# Fitting a minibinder to a Campylobacter NlpC/P60 protein

Aromatic rings and a methionine offer a binder something greasy to cover, but at this site they sit among lysines, polar side chains and exposed loop backbone. The chemical problem is to bury the first group without stranding the second away from water.

The target is an NlpC/P60 family protein from Campylobacter concisus, possibly just one domain of it, and the binder is a helical miniprotein of 70 residues. Every structure and outcome here is a computer prediction, with no lab measurement behind it.

Target sequence: QMTGEIIDEDNDREDKKFGSFFKKYLNTRAGGDCSGFVSIVNAKYQNMYFDEKTINRYYDNGGRKSKAIYNFYESKNLITHKNPKIGDLVFFSNTLGKGVQKNKDKKNITHVGIVTAVLGDETVKFIHNSGGKIIHSYMNLKQKNVHLKGNQEINSYLVRCSNSSCLAANRFAGYGKAK

Starting binder: SPFDETEAEFMRGMEQVKGVATAEDRQTLAQIFLRMLRVVALGEASSPPMQAERSEFQRRVAAIDARRRQ

Predicted starting complex, target first:
Amino acid sequence: QMTGEIIDEDNDREDKKFGSFFKKYLNTRAGGDCSGFVSIVNAKYQNMYFDEKTINRYYDNGGRKSKAIYNFYESKNLITHKNPKIGDLVFFSNTLGKGVQKNKDKKNITHVGIVTAVLGDETVKFIHNSGGKIIHSYMNLKQKNVHLKGNQEINSYLVRCSNSSCLAANRFAGYGKAK
Amino acid sequence: SPFDETEAEFMRGMEQVKGVATAEDRQTLAQIFLRMLRVVALGEASSPPMQAERSEFQRRVAAIDARRRQ
């Protein structure tokens, strides 16, 4: 088996998981919002994801920092839609506000998190500030309309609504490759 | 844990190069740190790939710190 592949979450132990690296942030308000959380991690680990001065040049007029980070990654050809690695950023569109029942504008980036695991059924686990609280959530692009498979959450809701269009896989806008 | 040990090594390296490292130096070291975390996540903290990343990290830290004496 090739070295460097993402560990199958089904075989992971808690003390070996990348998610445990972020354990101290779970259930806190770290960063205040989604891009704020990524920003404090970025600052703590010496601009692991981006340089703050550089990001200032990537804001849309009146835009959000999550979109500015996305624009930066896009400008460097670092946006991908397949084969995430632990530590990569994950971006979502249209996750804020009433009326976003169907995600038509994939360029409207409103949310960002950090990939912490890729599971055996291709479910991607990510850590993010969701509504002011740091939690893990899940996304499965192969089963985009499925919230629960048996007792396992495979797509979390990222938008307050009761249908599958609000599931993470239906809001997915790309991964940002962390170098 | 191996994650805690890797973080401690990174922080010690950052302290060692404090005052000398450029922004580019610090980002390069942080990228090596992320690669080490990925190797640990694969359960390979004692592997040759991990040894290679740790060696490269320490080599760069030493080289940066040596500039202090220029």
């Amino acid at each position: 088996q090739m070295t460097g592949e993402i560990i199958d979450e089904d075989n992971d132990r808690e003390d070996k998981k990348f998610g445990s690296f972020f354990k101290k942030y779970l259930n806190t308000r770290a960063g205040g919002d989604c891009s704020g959380f990524v920003s404090i991690v970025n600052a703590k680990y010496q601009n692991m994801y981006f340089d703050e001065k550089t990001i200032n040049r990537y804001y849309d007029n009146g835009g959000r920092k999550s979109k500015a980070i996305y624009n930066f990654y896009e400008s460097k050809n670092l946006i991908t839609h397949k084969n995430p690695k632990i530590g990569d950023l994950v971006f979502f569109s249209n996750t804020l506000g009433k009326g976003v029942q169907k995600n038509k504008d994939k360029k409207n980036i409103t949310h960002v998190g950090i990939v912490t695991a890729v599971l055996g059924d291709e479910t991607v686990k990510f850590i993010h500030n969701s509504g002011g609280k740091i939690i893990h959530s899940y996304m499965n692009l192969k089963q985009k309309n499925v919230h629960l498979k048996g007792n396992q959450e495979i797509n979390s809701y990222l938008v307050r609504c009761s249908n599958s269009s609000c599931l993470a896989a239906n809001r997915f806008a790309g991964y940002g490759k962390a170098k | 844990s191996p994650f805690d040990e890797t973080e401690a090594e990174f922080m010690r390296g950052m302290e060692q190069v404090k005052g000398v490292a450029t922004a580019e130096d610090r980002q390069t070291l942080a990228q090596i740190f992320l690669r080490m975390l990925r190797v640990v996540a694969l359960g390979e903290a004692s592997s040759p790939p991990m040894q290679a990343e740790r060696s490269e990290f320490q080599r760069r830290v030493a080289a940066i710190d040596a500039r202090r004496r220029q």

Mutations always refer to the binder. Each variant is built on the current lead and compared with it.

## 1. L34N and L42V

Honestly, the L34N/L42V mutant looks like a wash in the prediction. On helix 2, L34 rests against the target's M48 and A178, while the polar asparagine keeps only M48. Position 42 makes no steady contact either way. The binder's R38 also loses its salt bridge to target D88 and its hydrogen bond to the I86 backbone, apparently at little net cost. The starting design remains the lead.

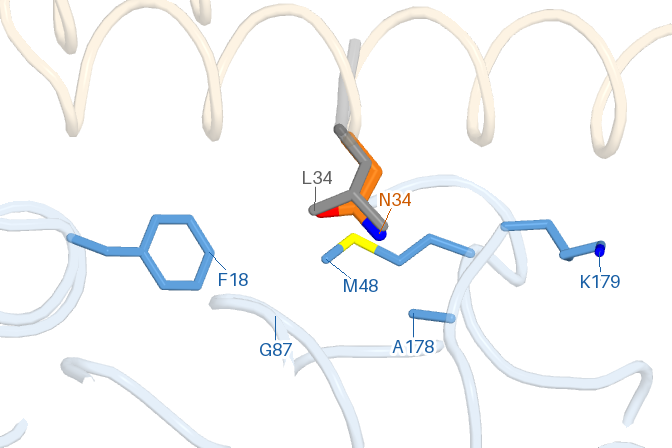
L34N near target M48, A178 and K179, with the old side chain gray, the new one orange and target residues blue. Dashes in these pictures mark polar contacts in a single prediction; the description keeps to bonds found in a majority of the models.

## 2. T6V and M14I

Under T6V and M14I, predicted affinity moves upward. Both lie on helix 1. Position 6 has no lasting contact before or after, and isoleucine at 14 leans on target Q46 just as methionine does. The contacts don't explain the gain or say which mutation supplies it. Both are carried forward.

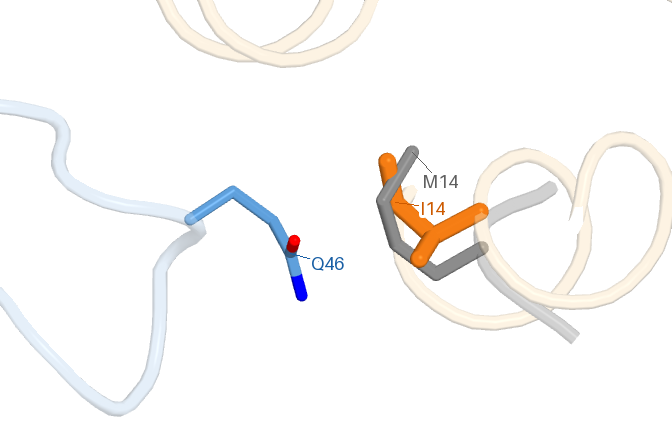
M14I beside target Q46.

## 3. F3L and R38E

Modelled affinity following F3L and R38E decreases sharply. The binder's F3 ring spans target D15 through F18, plus F21, whereas leucine reaches only S20 and F21. R38 bridges to target D88 and hydrogen-bonds to the backbone of I86 and A178. Glutamate cannot donate those bonds and pairs with target K179 instead. Either loss could be responsible, and neither mutation is kept.

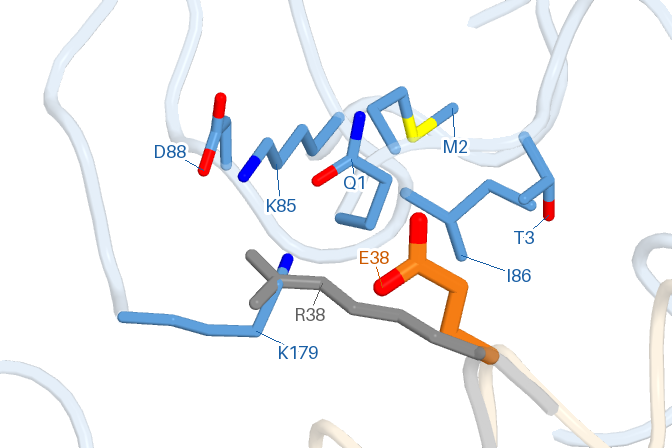
R38E with target K85, I86, D88 and K179.

## 4. V40T

The V40T variant is predicted to bind more avidly than the current lead. V40, on helix 2, only grazes target K16, and threonine has no steady partner. A hydroxyl may suit a water-exposed spot better than a methyl, though the contacts offer no explanation. V40T joins the lead.

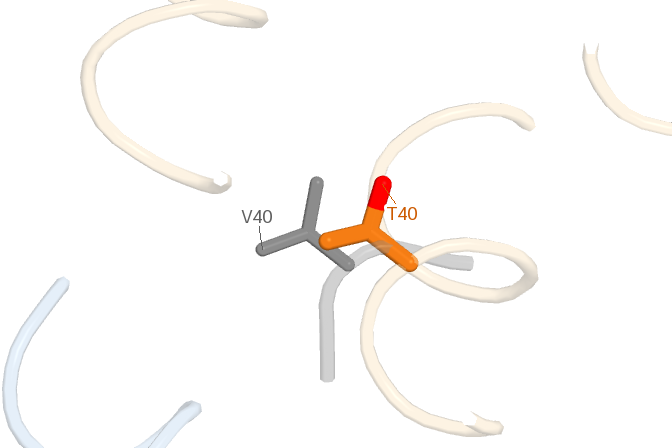
Close-up of V40T, with no target residue near enough to draw.

## 5. Q31H and L37R

Against the target, the Q31H/L37R form is predicted to perform far worse than the current lead. Histidine keeps Q31's contact with target K179 and adds a hydrogen bond to the M48 backbone. Arginine takes over L37's place against target F18 and F21, plausibly a costly setting for a charge. On helix 1, E7 and M11 lose touch with target K44, and F10 with Q46. Both mutations are dropped.

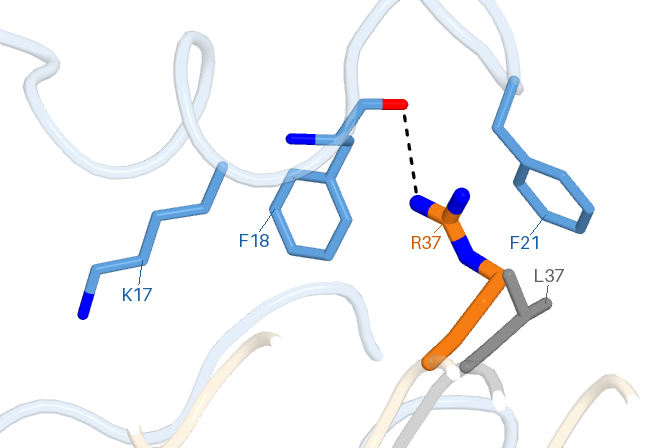
L37R beside target K17, F18 and F21.

## 6. F10Y and L42I

Honestly, the F10Y/L42I mutant looks like a big step backward in the model. The binder's F10 lies against target Y45 and Q46. Tyrosine gains a hydrogen bond to the Y45 backbone but gives up Q46, and the binder's Q27 loses its bond to the target's N47 backbone. With position 42 still off the interface, the suspicion is that the added hydroxyl disturbs the fit along this loop. The lead stands.

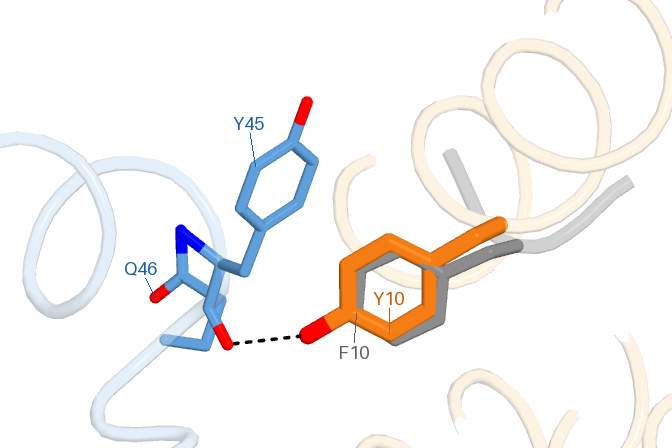
F10Y next to target Y45 and Q46.

## 7. F10M and R38E

Under F10M and R38E, computed affinity moves steeply downward. The model cannot place this binder reliably, so there are no new contacts to read. The pair removes both the ring against target Y45 and Q46 and the positive charge facing D88, and their effects can't be separated. Neither is retained.

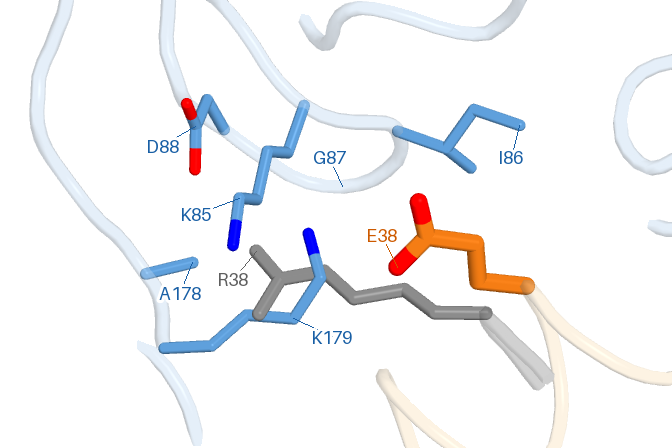
R38E with target K85, I86, D88 and A178.

## 8. A30D and Q31E

Predicted affinity following A30D and Q31E decreases greatly. Both new acids on helix 2 touch target K179, but neither forms a salt bridge. Aspartate also puts a charge against target M48, where alanine offers a small nonpolar surface. The binder shifts: its F10 leaves target Q46, and its R26 switches to backbone bonds with Y45 and Q46. Crowding or partial burial of charge may be the cause. The lead is unchanged.

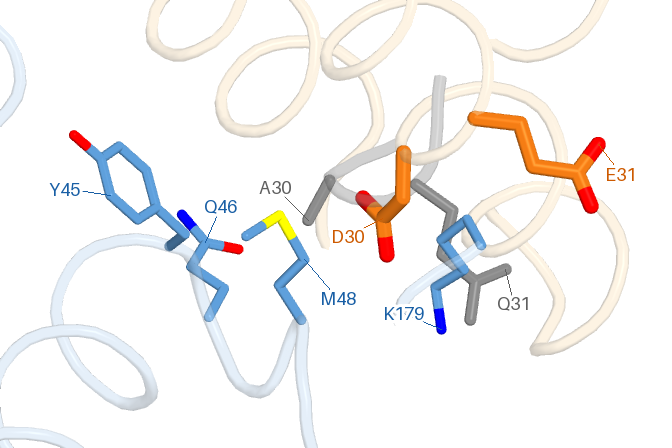
A30D and Q31E near target Y45, Q46, M48 and K179.

## 9. E7V and L37Y

The E7V/L37Y variant is predicted to bind far less avidly than the current lead. On helix 1, E7 touches target F21, hydrogen-bonds to Y45 and pairs with K44, while valine merely brushes the two rings. Tyrosine at 37 keeps target F18 and F21 and reaches I86 too. Its bulk may upset a snug fit, though the lost polar bonds could contribute. Both are discarded.

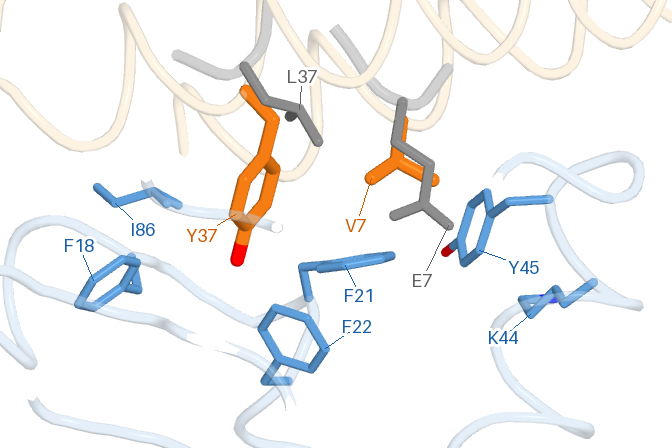
L37Y and E7V among target F18, F21, K44, Y45 and I86.

## 10. G13A and D25E

Against the target, the G13A/D25E form is expected to perform better than the current lead. Neither position makes steady contact, although the binder's L34 trades target A178 for G87. Alanine and glutamate favor helices more than glycine and aspartate do, so firmer helices are a reasonable guess. Both mutations enter the lead.

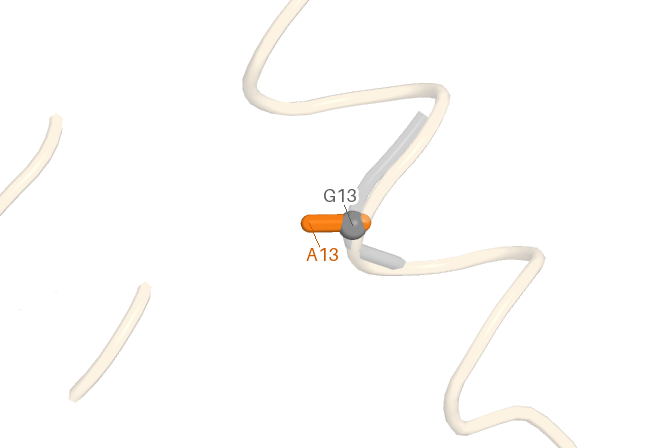
Close-up of G13A, with no target residue within drawing range.

## 11. M11K and E44Q

Honestly, the modelled M11K/E44Q mutant looks like a wash. M11 lies against target K44 and Y45. Lysine gives up that packing and sets like charges close together, and the binder's E7 loses its bridge to K44. The binder's own position 44, in a loop, stays clear of the target. New contacts from binder L34 to target Y49 and from R35 to K179 may compensate. The lead stays as it is.

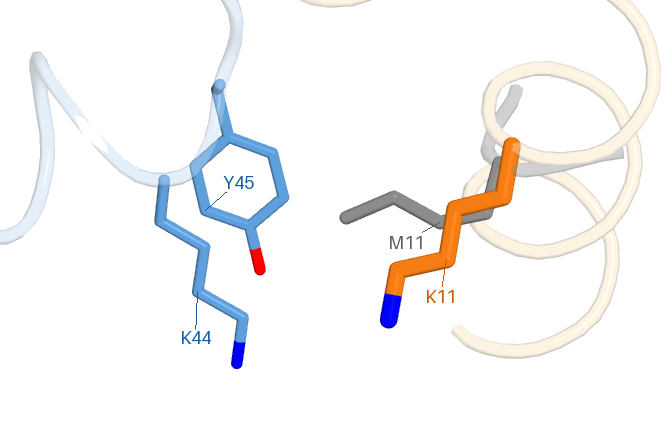
M11K near target K44 and Y45.

## 12. E7W and F33M

Under E7W and F33M, expected affinity drops a long way. Tryptophan touches target F18, F21 and Y45 but loses glutamate's polar bonds. On helix 2, F33 contacts both F21 and Y45, whereas methionine holds only Y45. The binder's L37 also slips off F21, suggesting a disrupted aromatic cluster. Neither mutation survives.

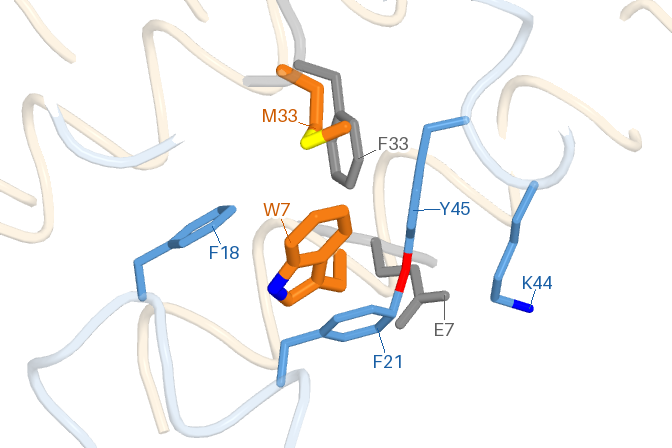
E7W and F33M with target F18, F21, K44 and Y45.

## 13. A30F

Computed affinity following A30F decreases heavily. Alanine sits against target M48, and with phenylalanine the model finds no trustworthy binding arrangement. As this is a lone mutation, the likely lesson is that position 30 has no room for a large ring. Alanine stays.

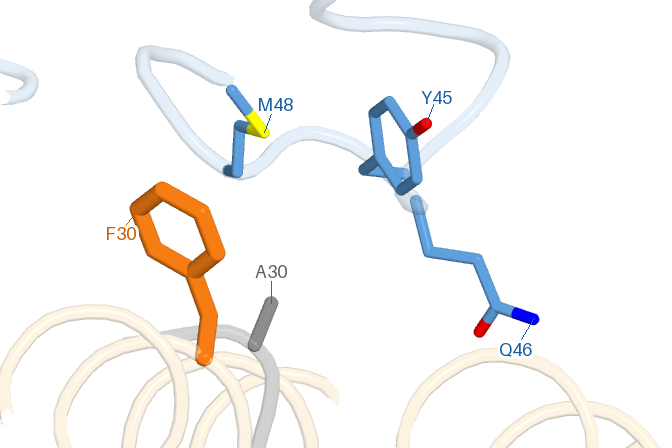
A30F near target Y45, Q46 and M48.

## 14. F33I

The F33I variant is predicted to bind much less avidly than the current lead. Isoleucine loses F33's contacts with target F21 and Y45, and the binder's A30 comes away from M48. A new salt bridge from binder E7 to target K24 does not rescue it. Hydrophobicity alone seems insufficient here without the ring's reach and shape. Phenylalanine stays.

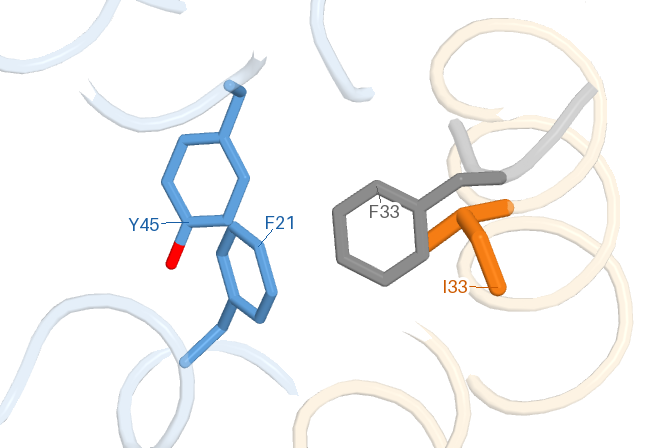
F33I with target F21 and Y45.

## 15. F3Y and E7T

Against the target, the F3Y/E7T form is predicted to perform on a par with the current lead. Tyrosine preserves F3's packing and adds hydrogen bonds to the target backbone at K16 and F18. Threonine gives up E7's bonds to target K44 and Y45 and only skims F21 and Y45. The changes may cancel, or both may matter little. Neither is adopted.

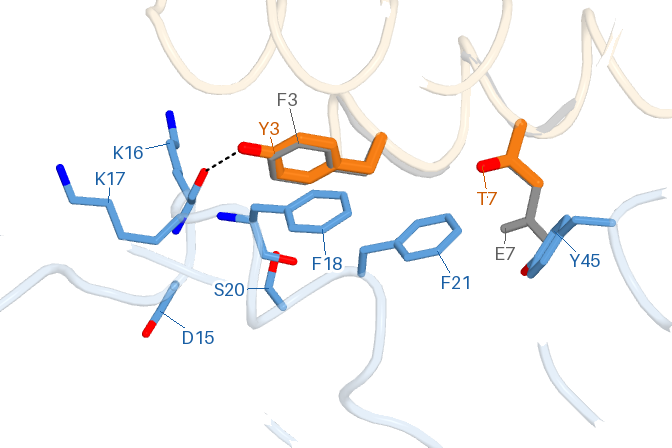
F3Y and E7T with target K16, K17, F18, F21 and Y45.

## 16. E7K and F33Y

Honestly, the E7K/F33Y mutant looks like a major step backward in the prediction. Lysine at 7 has no stable contact, perhaps because target K44 repels it, and the binder's M11 separates from K44 and Y45. Tyrosine at 33 still meets target F21 and Y45. That points toward the charge reversal, though a poorly accommodated hydroxyl remains possible. Both are left behind.

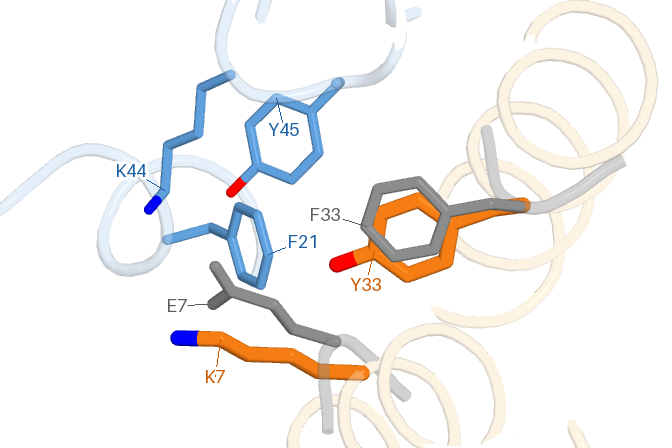
E7K and F33Y near target F21, K44 and Y45.

## What this target wants

The best design is variant 10, carrying T6V, G13A, M14I, D25E and V40T. It is predicted to bind far better than the starting design, with a confidently modelled interface.

Final binder: SPFDEVEAEFMRAIEQVKGVATAEERQTLAQIFLRMLRVTALGEASSPPMQAERSEFQRRVAAIDARRRQ

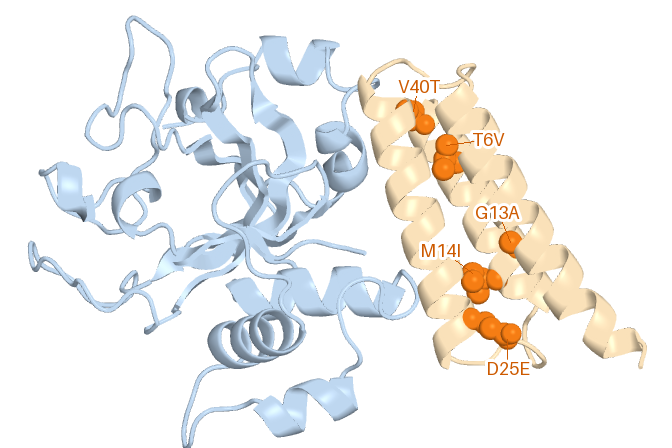
The final complex, with the target pale blue, the binder pale orange and side chains that differ from the start as orange spheres.

The predictions favor a nonpolar core over target F18, F21, Y45 and M48. The clearest requirements, each tested by a lone mutation, concern binder positions 33 and 30: phenylalanine to span F21 and Y45, and a small residue against M48. Paired mutations give weaker support for an aromatic ring at 3, phenylalanine at 10 and leucine at 37.

At the rim, the predictions favor keeping R38, facing target D88 and nearby backbone, and E7, facing K44 and Y45. Each salt bridge disappears in a variant that holds level, so neither looks indispensable, but every variant reversing either charge fares far worse.

The modelled gains come from peripheral positions, where only I14 steadily touches the target. The predictions therefore favor tuning the edges while avoiding extra bulk or charge at 30 and 37 and keeping the ring at 33.